Researcher: A valine near the start of a helix offers its hydrophobic side chain at this site. The target is an AMP-binding enzyme family protein from Kangiella, possibly a single domain of it, and the design is a 66-residue minibinder.

Target sequence: MNFPEIISQNVNDHQLELELLINPELDAFAGHFDQFPIIPGVVQISWALHFFSSLLANQSEASSTRQVSSIKTLKFQHVITPNSRVKLDLSFDDSKQMLAFRFYNSQHQYSSGKILLTHDESQS

Starting binder: QTFEKYLRLFLRILGLKSVSKSTRRKLSYILKQLIKSEDGGYAYDLEVDGNNLTVTRYPSDDFDDQ

Backbone model:
């Protein structure tokens, strides 16, 4: 199991709001850590990019690829543990080619960042 | 083992194929901080330039969970 379960989603042209269940069987917990399972920060970034690609960006640029050129204001403020219910807000700014992500719930801010994506050729 | 898996994921996300020992060390440092932390009060900027990564760690003006 590579991705959290989507409990609900709300999507429009530039924004995606997800509610996620952090299932304890997620591969991200394997070996990380035996007595203190937490989602690695890099996995949170990969989830934001995955949901952006599959749920927000799929209509406009299906045949082209985007590449991360920078990540700005990347923060990890609270660990994500098994059985958490976590909200993910994604917002894409077309003019800046910037994906803003935020993982949070009513009690905690887990992580956030701004990912600059280039519209570059994939050289395929 | 687990650490190496996530380091390779991070390289893939950043589009970095082969990296210097210094770049690998920078990525490893960030992963260690992210894994252990609630590194409250700090933020990171990562910039990719060719096969090089620049990492800046700085106090964040963003305030707590409130």
């Amino acid at each position: 199991m590579n991705f959290p379960e989507i409990i609900s989603q709300n999507v429009n042209d530039h924004q995606l709001e997800l509610e996620l269940l952090i299932n304890p069987e997620l591969d991200a917990f394997a070996g990380h850590f035996d007595q203190f399972p937490i989602i690695p920060g890099v996995v949170q970034i990969s989830w934001a990019l995955h949901f952006f690609s599959s749920l927000l960006a799929n209509q406009s640029e299906a045949s082209s690829t985007r590449q991360v050129s920078s990540i700005k204001t990347l923060k990890f403020q609270h660990v994500i543990t098994p059985n958490s219910r976590v909200k993910l807000d994604l917002s894409f700014d077309d003019s800046k080619q910037m994906l803003a992500f935020r993982f949070y719930n009513s009690q905690h801010q887990y992580s956030s960042g701004k990912i600059l994506l280039t519209h570059d050729e994939s050289q395929s | 083992q687990t650490f190496e898996k996530y380091l390779r994921l991070f390289l893939r996300i950043l589009g970095l194929k082969s990296v210097s020992k210094s770049t690998r060390r920078k990525l490893s440092y960030i992963l260690k901080q992210l894994i252990k932390s609630e590194d409250g009060g700090y933020a990171y900027d990562l910039e990719v330039d060719g096969n090089n990564l620049t990492v800046t760690r700085y106090p964040s003006d963003d305030f707590d969970d409130q």

How do they meet?

Modeller: Every structure and binding outcome here comes from computational prediction, not measurement. That valine is the target's Val42. Binder residues Tyr6, Leu9 and Phe10 from the first helix, and Leu31 from the second, gather around it. The binder's first strand runs alongside target residues Ser69 to Lys75, joined by backbone hydrogen bonds.

Researcher: The baseline is the best design so far, initially this one. Is the binder mutation Y44G an upgrade for binding?

Modeller: No, it's a predicted downgrade. Binder Tyr44 forms backbone hydrogen bonds with target Thr73 and Leu74, and glycine keeps only the Leu74 link. Binder Ala43 loses contacts too, while Tyr42 gains some. Glycine's flexibility probably unsettles the strand pairing.

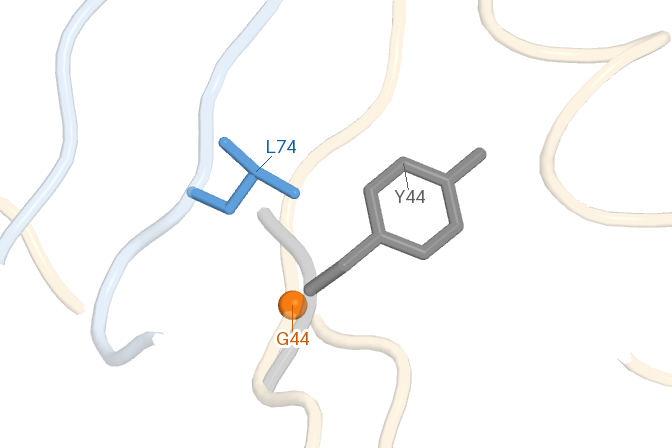
Y44G beside target Leu74, with the old side chain gray, the new one orange and the target's residues blue. Here and below, any dashes link polar atoms that lie close in one sampled model; the text goes by what most predictions agree on, which may be fewer bonds.

Researcher: Can the E47Q variant out-bind the baseline?

Modeller: No, it ties in the predictions. Binder Glu47 makes a salt bridge with target Lys72, whereas neutral glutamine hydrogen-bonds to the backbone of target Ser69. One polar contact may offset the other. Glu47 stays.

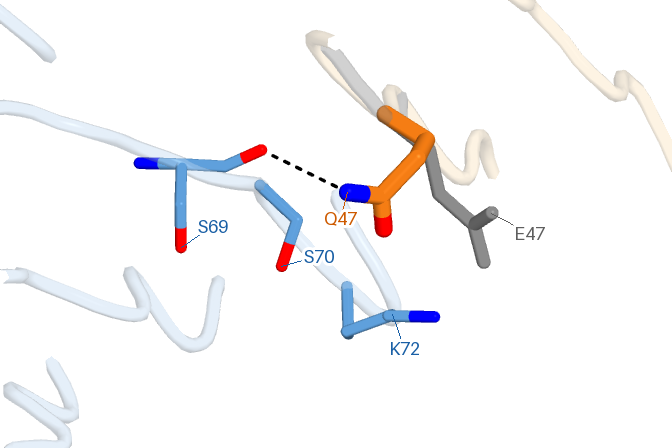
E47Q with target Ser69, Ser70 and Lys72.

Researcher: Would Y6N with Y42W bind weaker than the baseline, or stronger?

Modeller: Probably neither; they're modelled as roughly equal, so the pair isn't kept. Binder Tyr6 hydrogen-bonds to the target's Ala28 backbone and lies against its His32, Pro40, Val42 and Val43. The shorter asparagine retains only Pro40 and Val42. At binder position 42, either ring just grazes target Leu74 and Lys75. The contacts don't explain why the losses are tolerated.

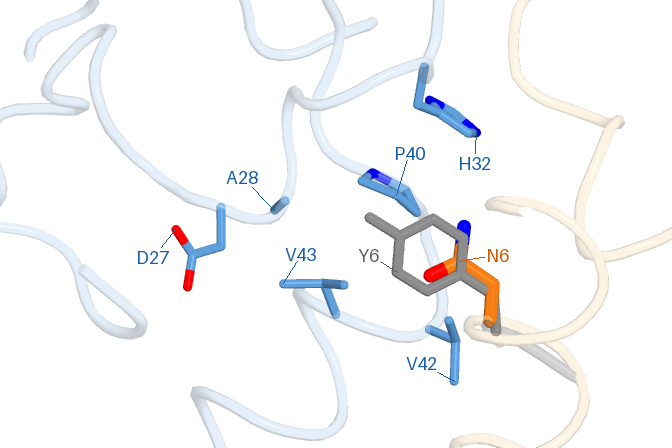
Y6N with target Asp27, Ala28, His32, Pro40, Val42 and Val43.

Researcher: Is Y44L with D45L an upgrade?

Modeller: No, it's a large predicted downgrade. In the baseline, binder Tyr44 pairs with the target strand, while Asp45 rests against target Lys72 and hydrogen-bonds to the backbone of target Thr73. The variant can't be placed reliably, so its contacts are unknown. Leucine lacks aspartate's polar group, which may matter, but either mutation could be responsible.

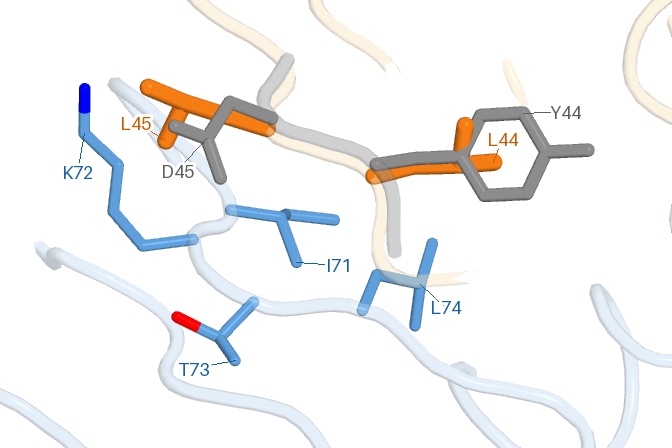
Y44L and D45L laid onto the earlier design's pose, with target Ile71, Lys72, Thr73 and Leu74.

Researcher: Can the E38D variant out-bind the baseline?

Modeller: No, a tie is expected. The binder's loop residue Glu38 only skims target Gln77, His78 and Val79, and aspartate skims Gln77 alone. Keeping the charge while shortening such a loosely engaged side chain apparently changes little. Glu38 remains.

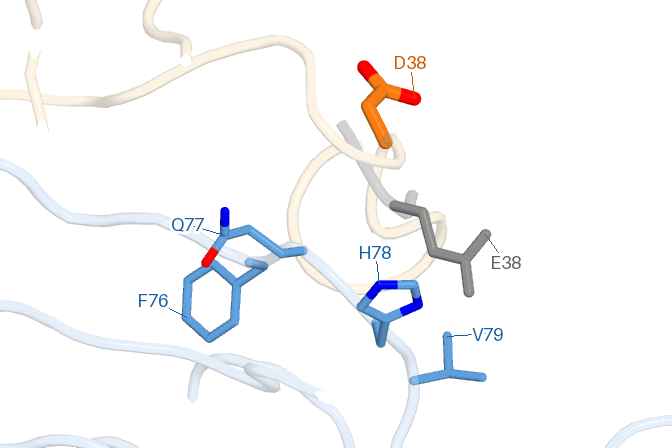
E38D with target Phe76, Gln77, His78 and Val79.

Researcher: Would D65T make binding weaker or stronger?

Modeller: Probably neither; the prediction is about level. Position 65 lies in the binder's tail, where neither residue holds a lasting contact with the target. The starting design is still the baseline.

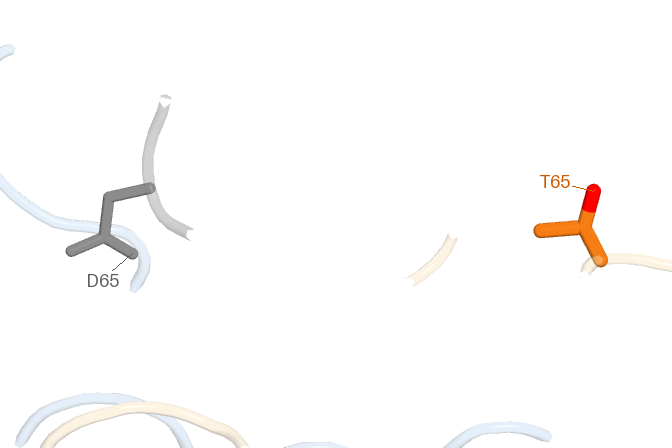
D65T, with the old binder laid onto the new pose and no target residue close enough to draw.

Researcher: Is F10L with G40I an upgrade?

Modeller: Yes, it's a predicted upgrade, and both mutations enter the baseline. In the binder's first helix, Leu10 keeps phenylalanine's contact with target Val42 but gives up target Ile45. In the loop, Ile40 leans on target Gln77, where glycine had no stable partner. Binder Leu34 and Ile35 gain backbone hydrogen bonds to target Gly41 and His32 respectively, although binder Leu31 and Ile35 lose some packing. The second helix may be settling more favorably, but this round can't apportion the credit.

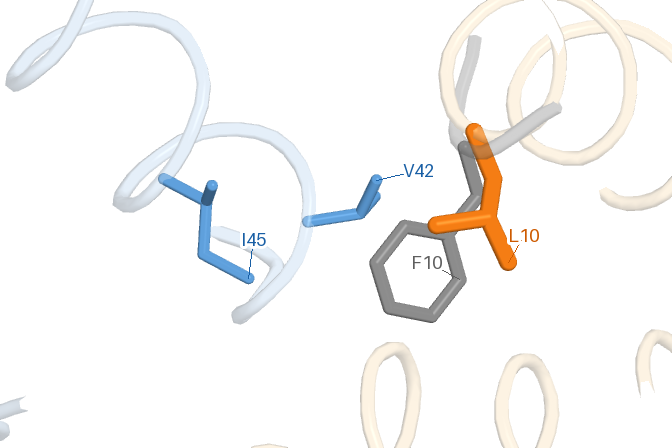
F10L with target Val42 and Ile45.

Researcher: Can the K36S variant out-bind this new baseline?

Modeller: No, it's predicted to fall short. Lys36, ending the binder's second helix, only brushes target Ile38 and Val79. Serine gains contact with target Phe33, but neighboring binder Ser37 loses its hydrogen bond to the target's Gly41 backbone. That loss may outweigh the new packing.

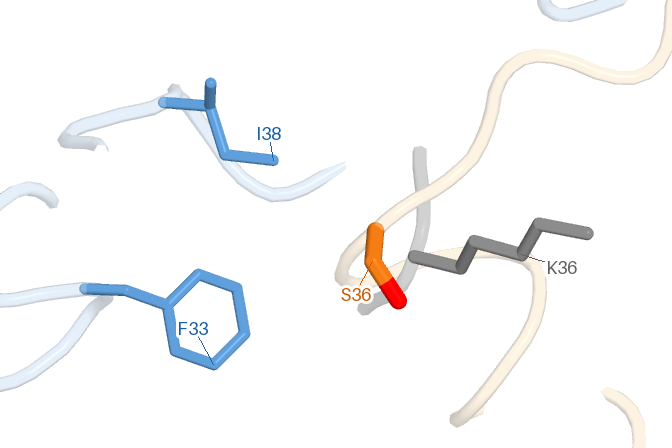
K36S with target Phe33 and Ile38.

Researcher: Would Y6N with E47I bind weaker or stronger?

Modeller: Weaker, most likely, according to the model. Binder Asn6 again loses the hydrogen bond to target Ala28 and the contact with target Val43. Isoleucine can't keep the salt bridge to target Lys72, and binder Leu34 loses packing against target Gly41 and Val42. Since Y6N was part of an earlier tie, the losses may matter only in combination.

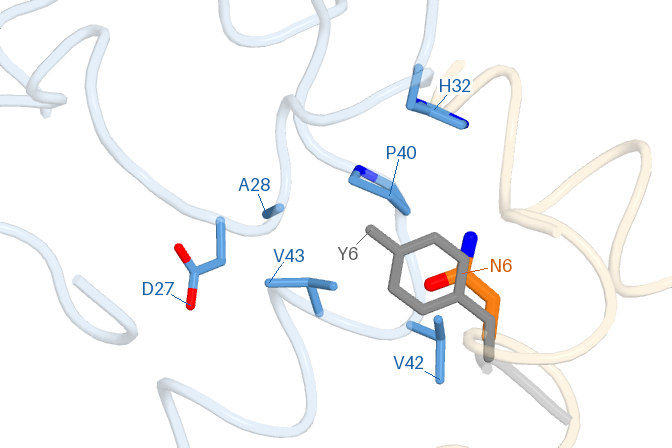
Y6N among target Asp27, Ala28, His32, Pro40, Val42 and Val43.

Researcher: Is Q1M with S37K an upgrade?

Modeller: No, it's computed to be a downgrade. Binder position 1 makes no persistent contact either way. Binder Ser37, however, nestles against target Pro40 and hydrogen-bonds to the backbone of target Ile39 and Gly41. Lysine loses all of that and merely grazes target Ile38 and Phe76. A small hydroxyl group plausibly fits this stretch of backbone better than a long charged chain, though S37K isn't tested alone.

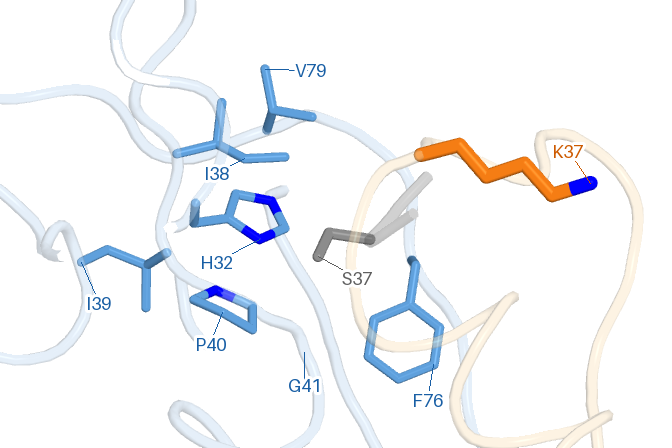
S37K with target residues including Ile38, Ile39, Pro40, Gly41 and Phe76.

Researcher: Can Q1M with D39A out-bind the baseline?

Modeller: No, it falls short in the predictions. Binder Met1 again has no regular partner. Binder Asp39 shares a backbone hydrogen bond with target Phe76, whereas alanine only rests against it. Binder Ile35 also lets go of target His32, and Ser37 loses its bond to target Ile39. Aspartate may help shape the loop, but its effect isn't isolated.

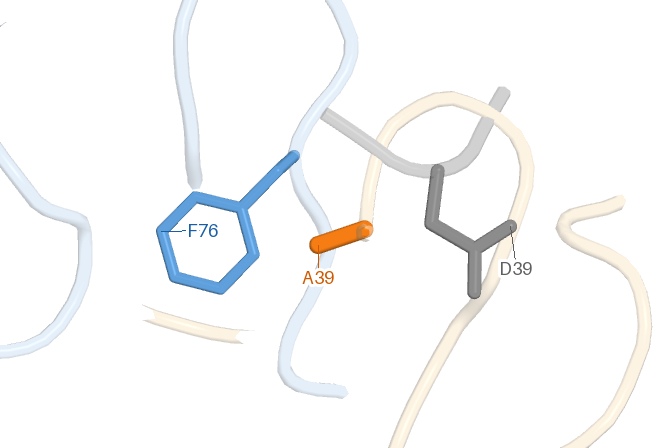
D39A with target Phe76.

Researcher: Would I13Q with Y58F bind weaker or stronger?

Modeller: Much weaker, the model suggests. Binder Ile13 sits against target Ile45, Ser46 and Leu49, with a backbone hydrogen bond to target Gln67. Glutamine keeps only Ser46 and Leu49, and its polar amide seems poorly suited to this largely hydrophobic patch. Position 58, on the binder's second strand, hardly reaches target Thr73 with either ring, though losing the hydroxyl could matter indirectly.

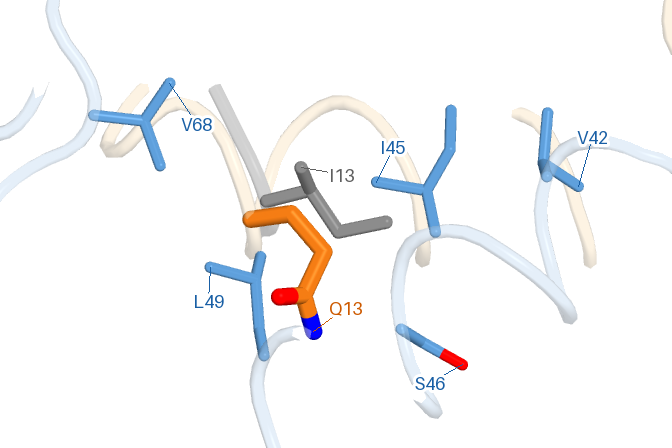
I13Q with target Val42, Ile45, Ser46, Leu49 and Val68.

Researcher: Is L10F with D39N an upgrade?

Modeller: No, a downgrade is predicted. The restored binder Phe10 touches target Val42 as leucine does, but Asn39 loses the backbone bond with target Phe76. The hydrogen bonds from binder Leu34 and Ile35 to target Gly41 and His32 also disappear. Either the bulkier ring or the lost charge might shift the helix and loop.

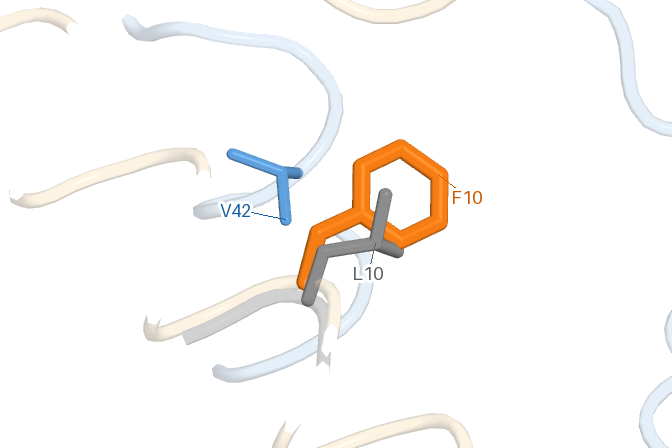
L10F with target Val42.

Researcher: Can L10M with L34W out-bind the baseline?

Modeller: No, it's expected to fall short. Binder Met10 keeps target Val42 and adds Ile45. Binder Trp34 keeps target Phe76 and reaches Ile45 and Leu74, but abandons leucine's contacts with target Gly41 and Val42, including the backbone bond. Binder Ser37 loses its bond to Gly41 too, and Ile40 leaves target Gln77. Extra bulk may be displacing the loop.

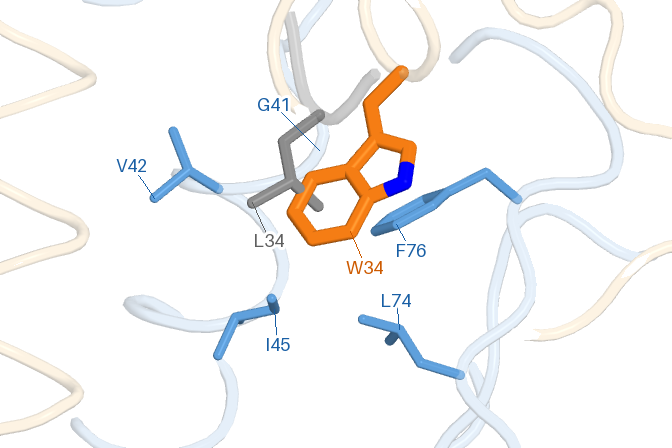
L34W with target Gly41, Val42, Ile45, Leu74 and Phe76.

Researcher: Would the F63Y variant bind weaker or stronger?

Modeller: Probably neither; computed binding is roughly equal. The mutation adds a hydroxyl in the binder's tail, where neither ring consistently meets the target. Phe63 stays.

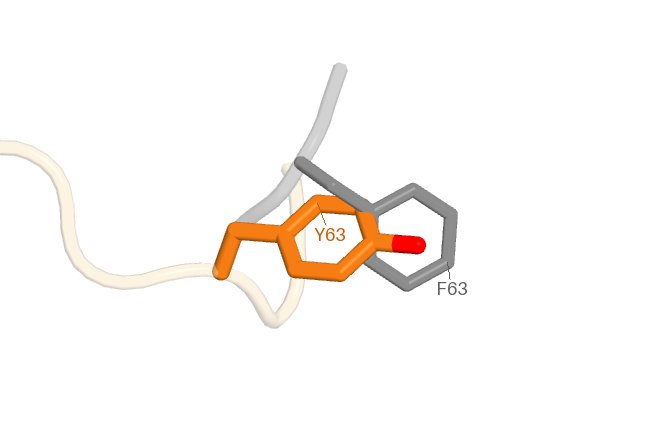
F63Y, with the old binder laid onto the new pose and no target residue near enough to show.

Researcher: Is I40F with Y58T an upgrade?

Modeller: No, it's a steep predicted downgrade. Binder Phe40 still meets target Gln77, and Thr58 loses only a glancing contact with target Thr73. Yet binder Ile35 loses its bond to target His32, and Ser37 its hold on target Ile39 and Pro40. The larger ring may distort the loop, or Tyr58 may support the binder's fold. Both rounds that replace Tyr58 fare far worse, but neither isolates it.

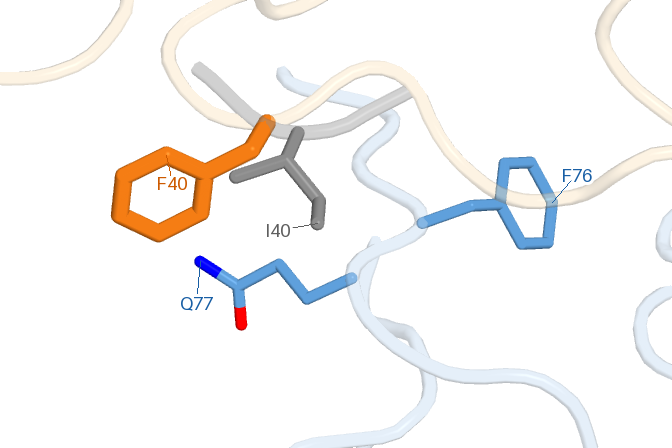
I40F with target Phe76 and Gln77.

Researcher: Can the I35L variant out-bind the baseline?

Modeller: Yes, it's predicted to, and Leu35 is carried forward. This residue in the binder's second helix keeps its packing and backbone hydrogen bond with target His32, and now reaches target Pro40 as well. Leucine is the same size as isoleucine but branches farther from the backbone, which probably fits the two rings better.

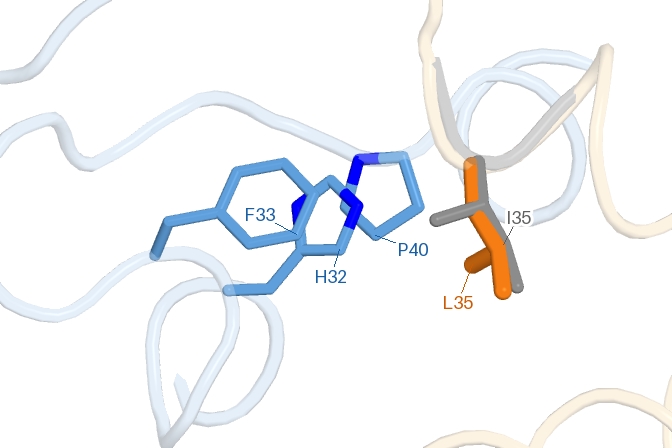
I35L with target His32, Phe33 and Pro40.

Researcher: Would E47I alone bind weaker than that baseline, or stronger?

Modeller: Probably neither; they're modelled as about equal, so Glu47 stays. Isoleucine gives up the salt bridge with target Lys72 and only skims target Ser69 and Ser70, while binder Tyr44 loses packing against target Leu74. As with E47Q, the bridge looks dispensable, so its loss alone is unlikely to explain the result for Y6N with E47I.

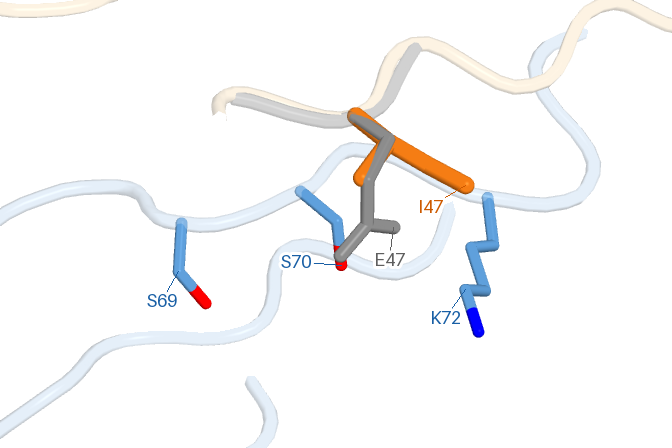
E47I with target Ser69, Ser70 and Lys72.

Researcher: Which design is best overall?

Modeller: The one carrying F10L, G40I and I35L, which is predicted to bind far better than the start, with a confidently modelled interface.

Final binder: QTFEKYLRLLLRILGLKSVSKSTRRKLSYILKQLLKSEDIGYAYDLEVDGNNLTVTRYPSDDFDDQ

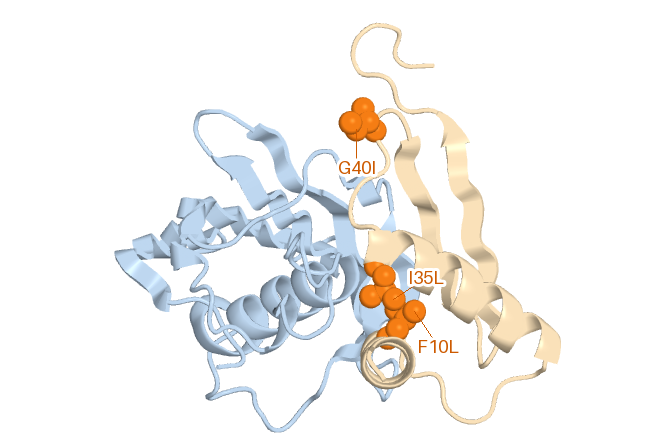
The final complex, with the target pale blue, the binder pale orange and the side chains that differ from the start as orange spheres.

Researcher: What does this target want from a binder?

Modeller: The predictions favor medium-sized hydrophobic side chains around the target's Val42 and its helix, supplied by binder Leu9, Leu10, Ile13, Leu31 and Leu34, with Tyr6 alongside. Binder Leu35, against target His32 and Pro40, is the one gain traced to a single mutation.

They also favor backbone hydrogen bonding. In the binder's loop, small polar Ser37 bonds to target Ile39 and Gly41, and Asp39 to target Phe76, while Ile40 rests on target Gln77. Binder Tyr44 to Val48 pair with the target's strand. The charge at binder position 47 appears optional, and the mutations at 38, 63 and 65 make little difference.

The predictions argue against glycine at binder position 44 and serine at 36. Less certainly, because they come in pairs, they disfavor leucines at 44 and 45, glutamine at 13, tryptophan at 34, lysine at 37, phenylalanine at 40, and replacing Asp39 or Tyr58. Overall, they favor added packing that leaves the loop's and strand's hydrogen bonds in place.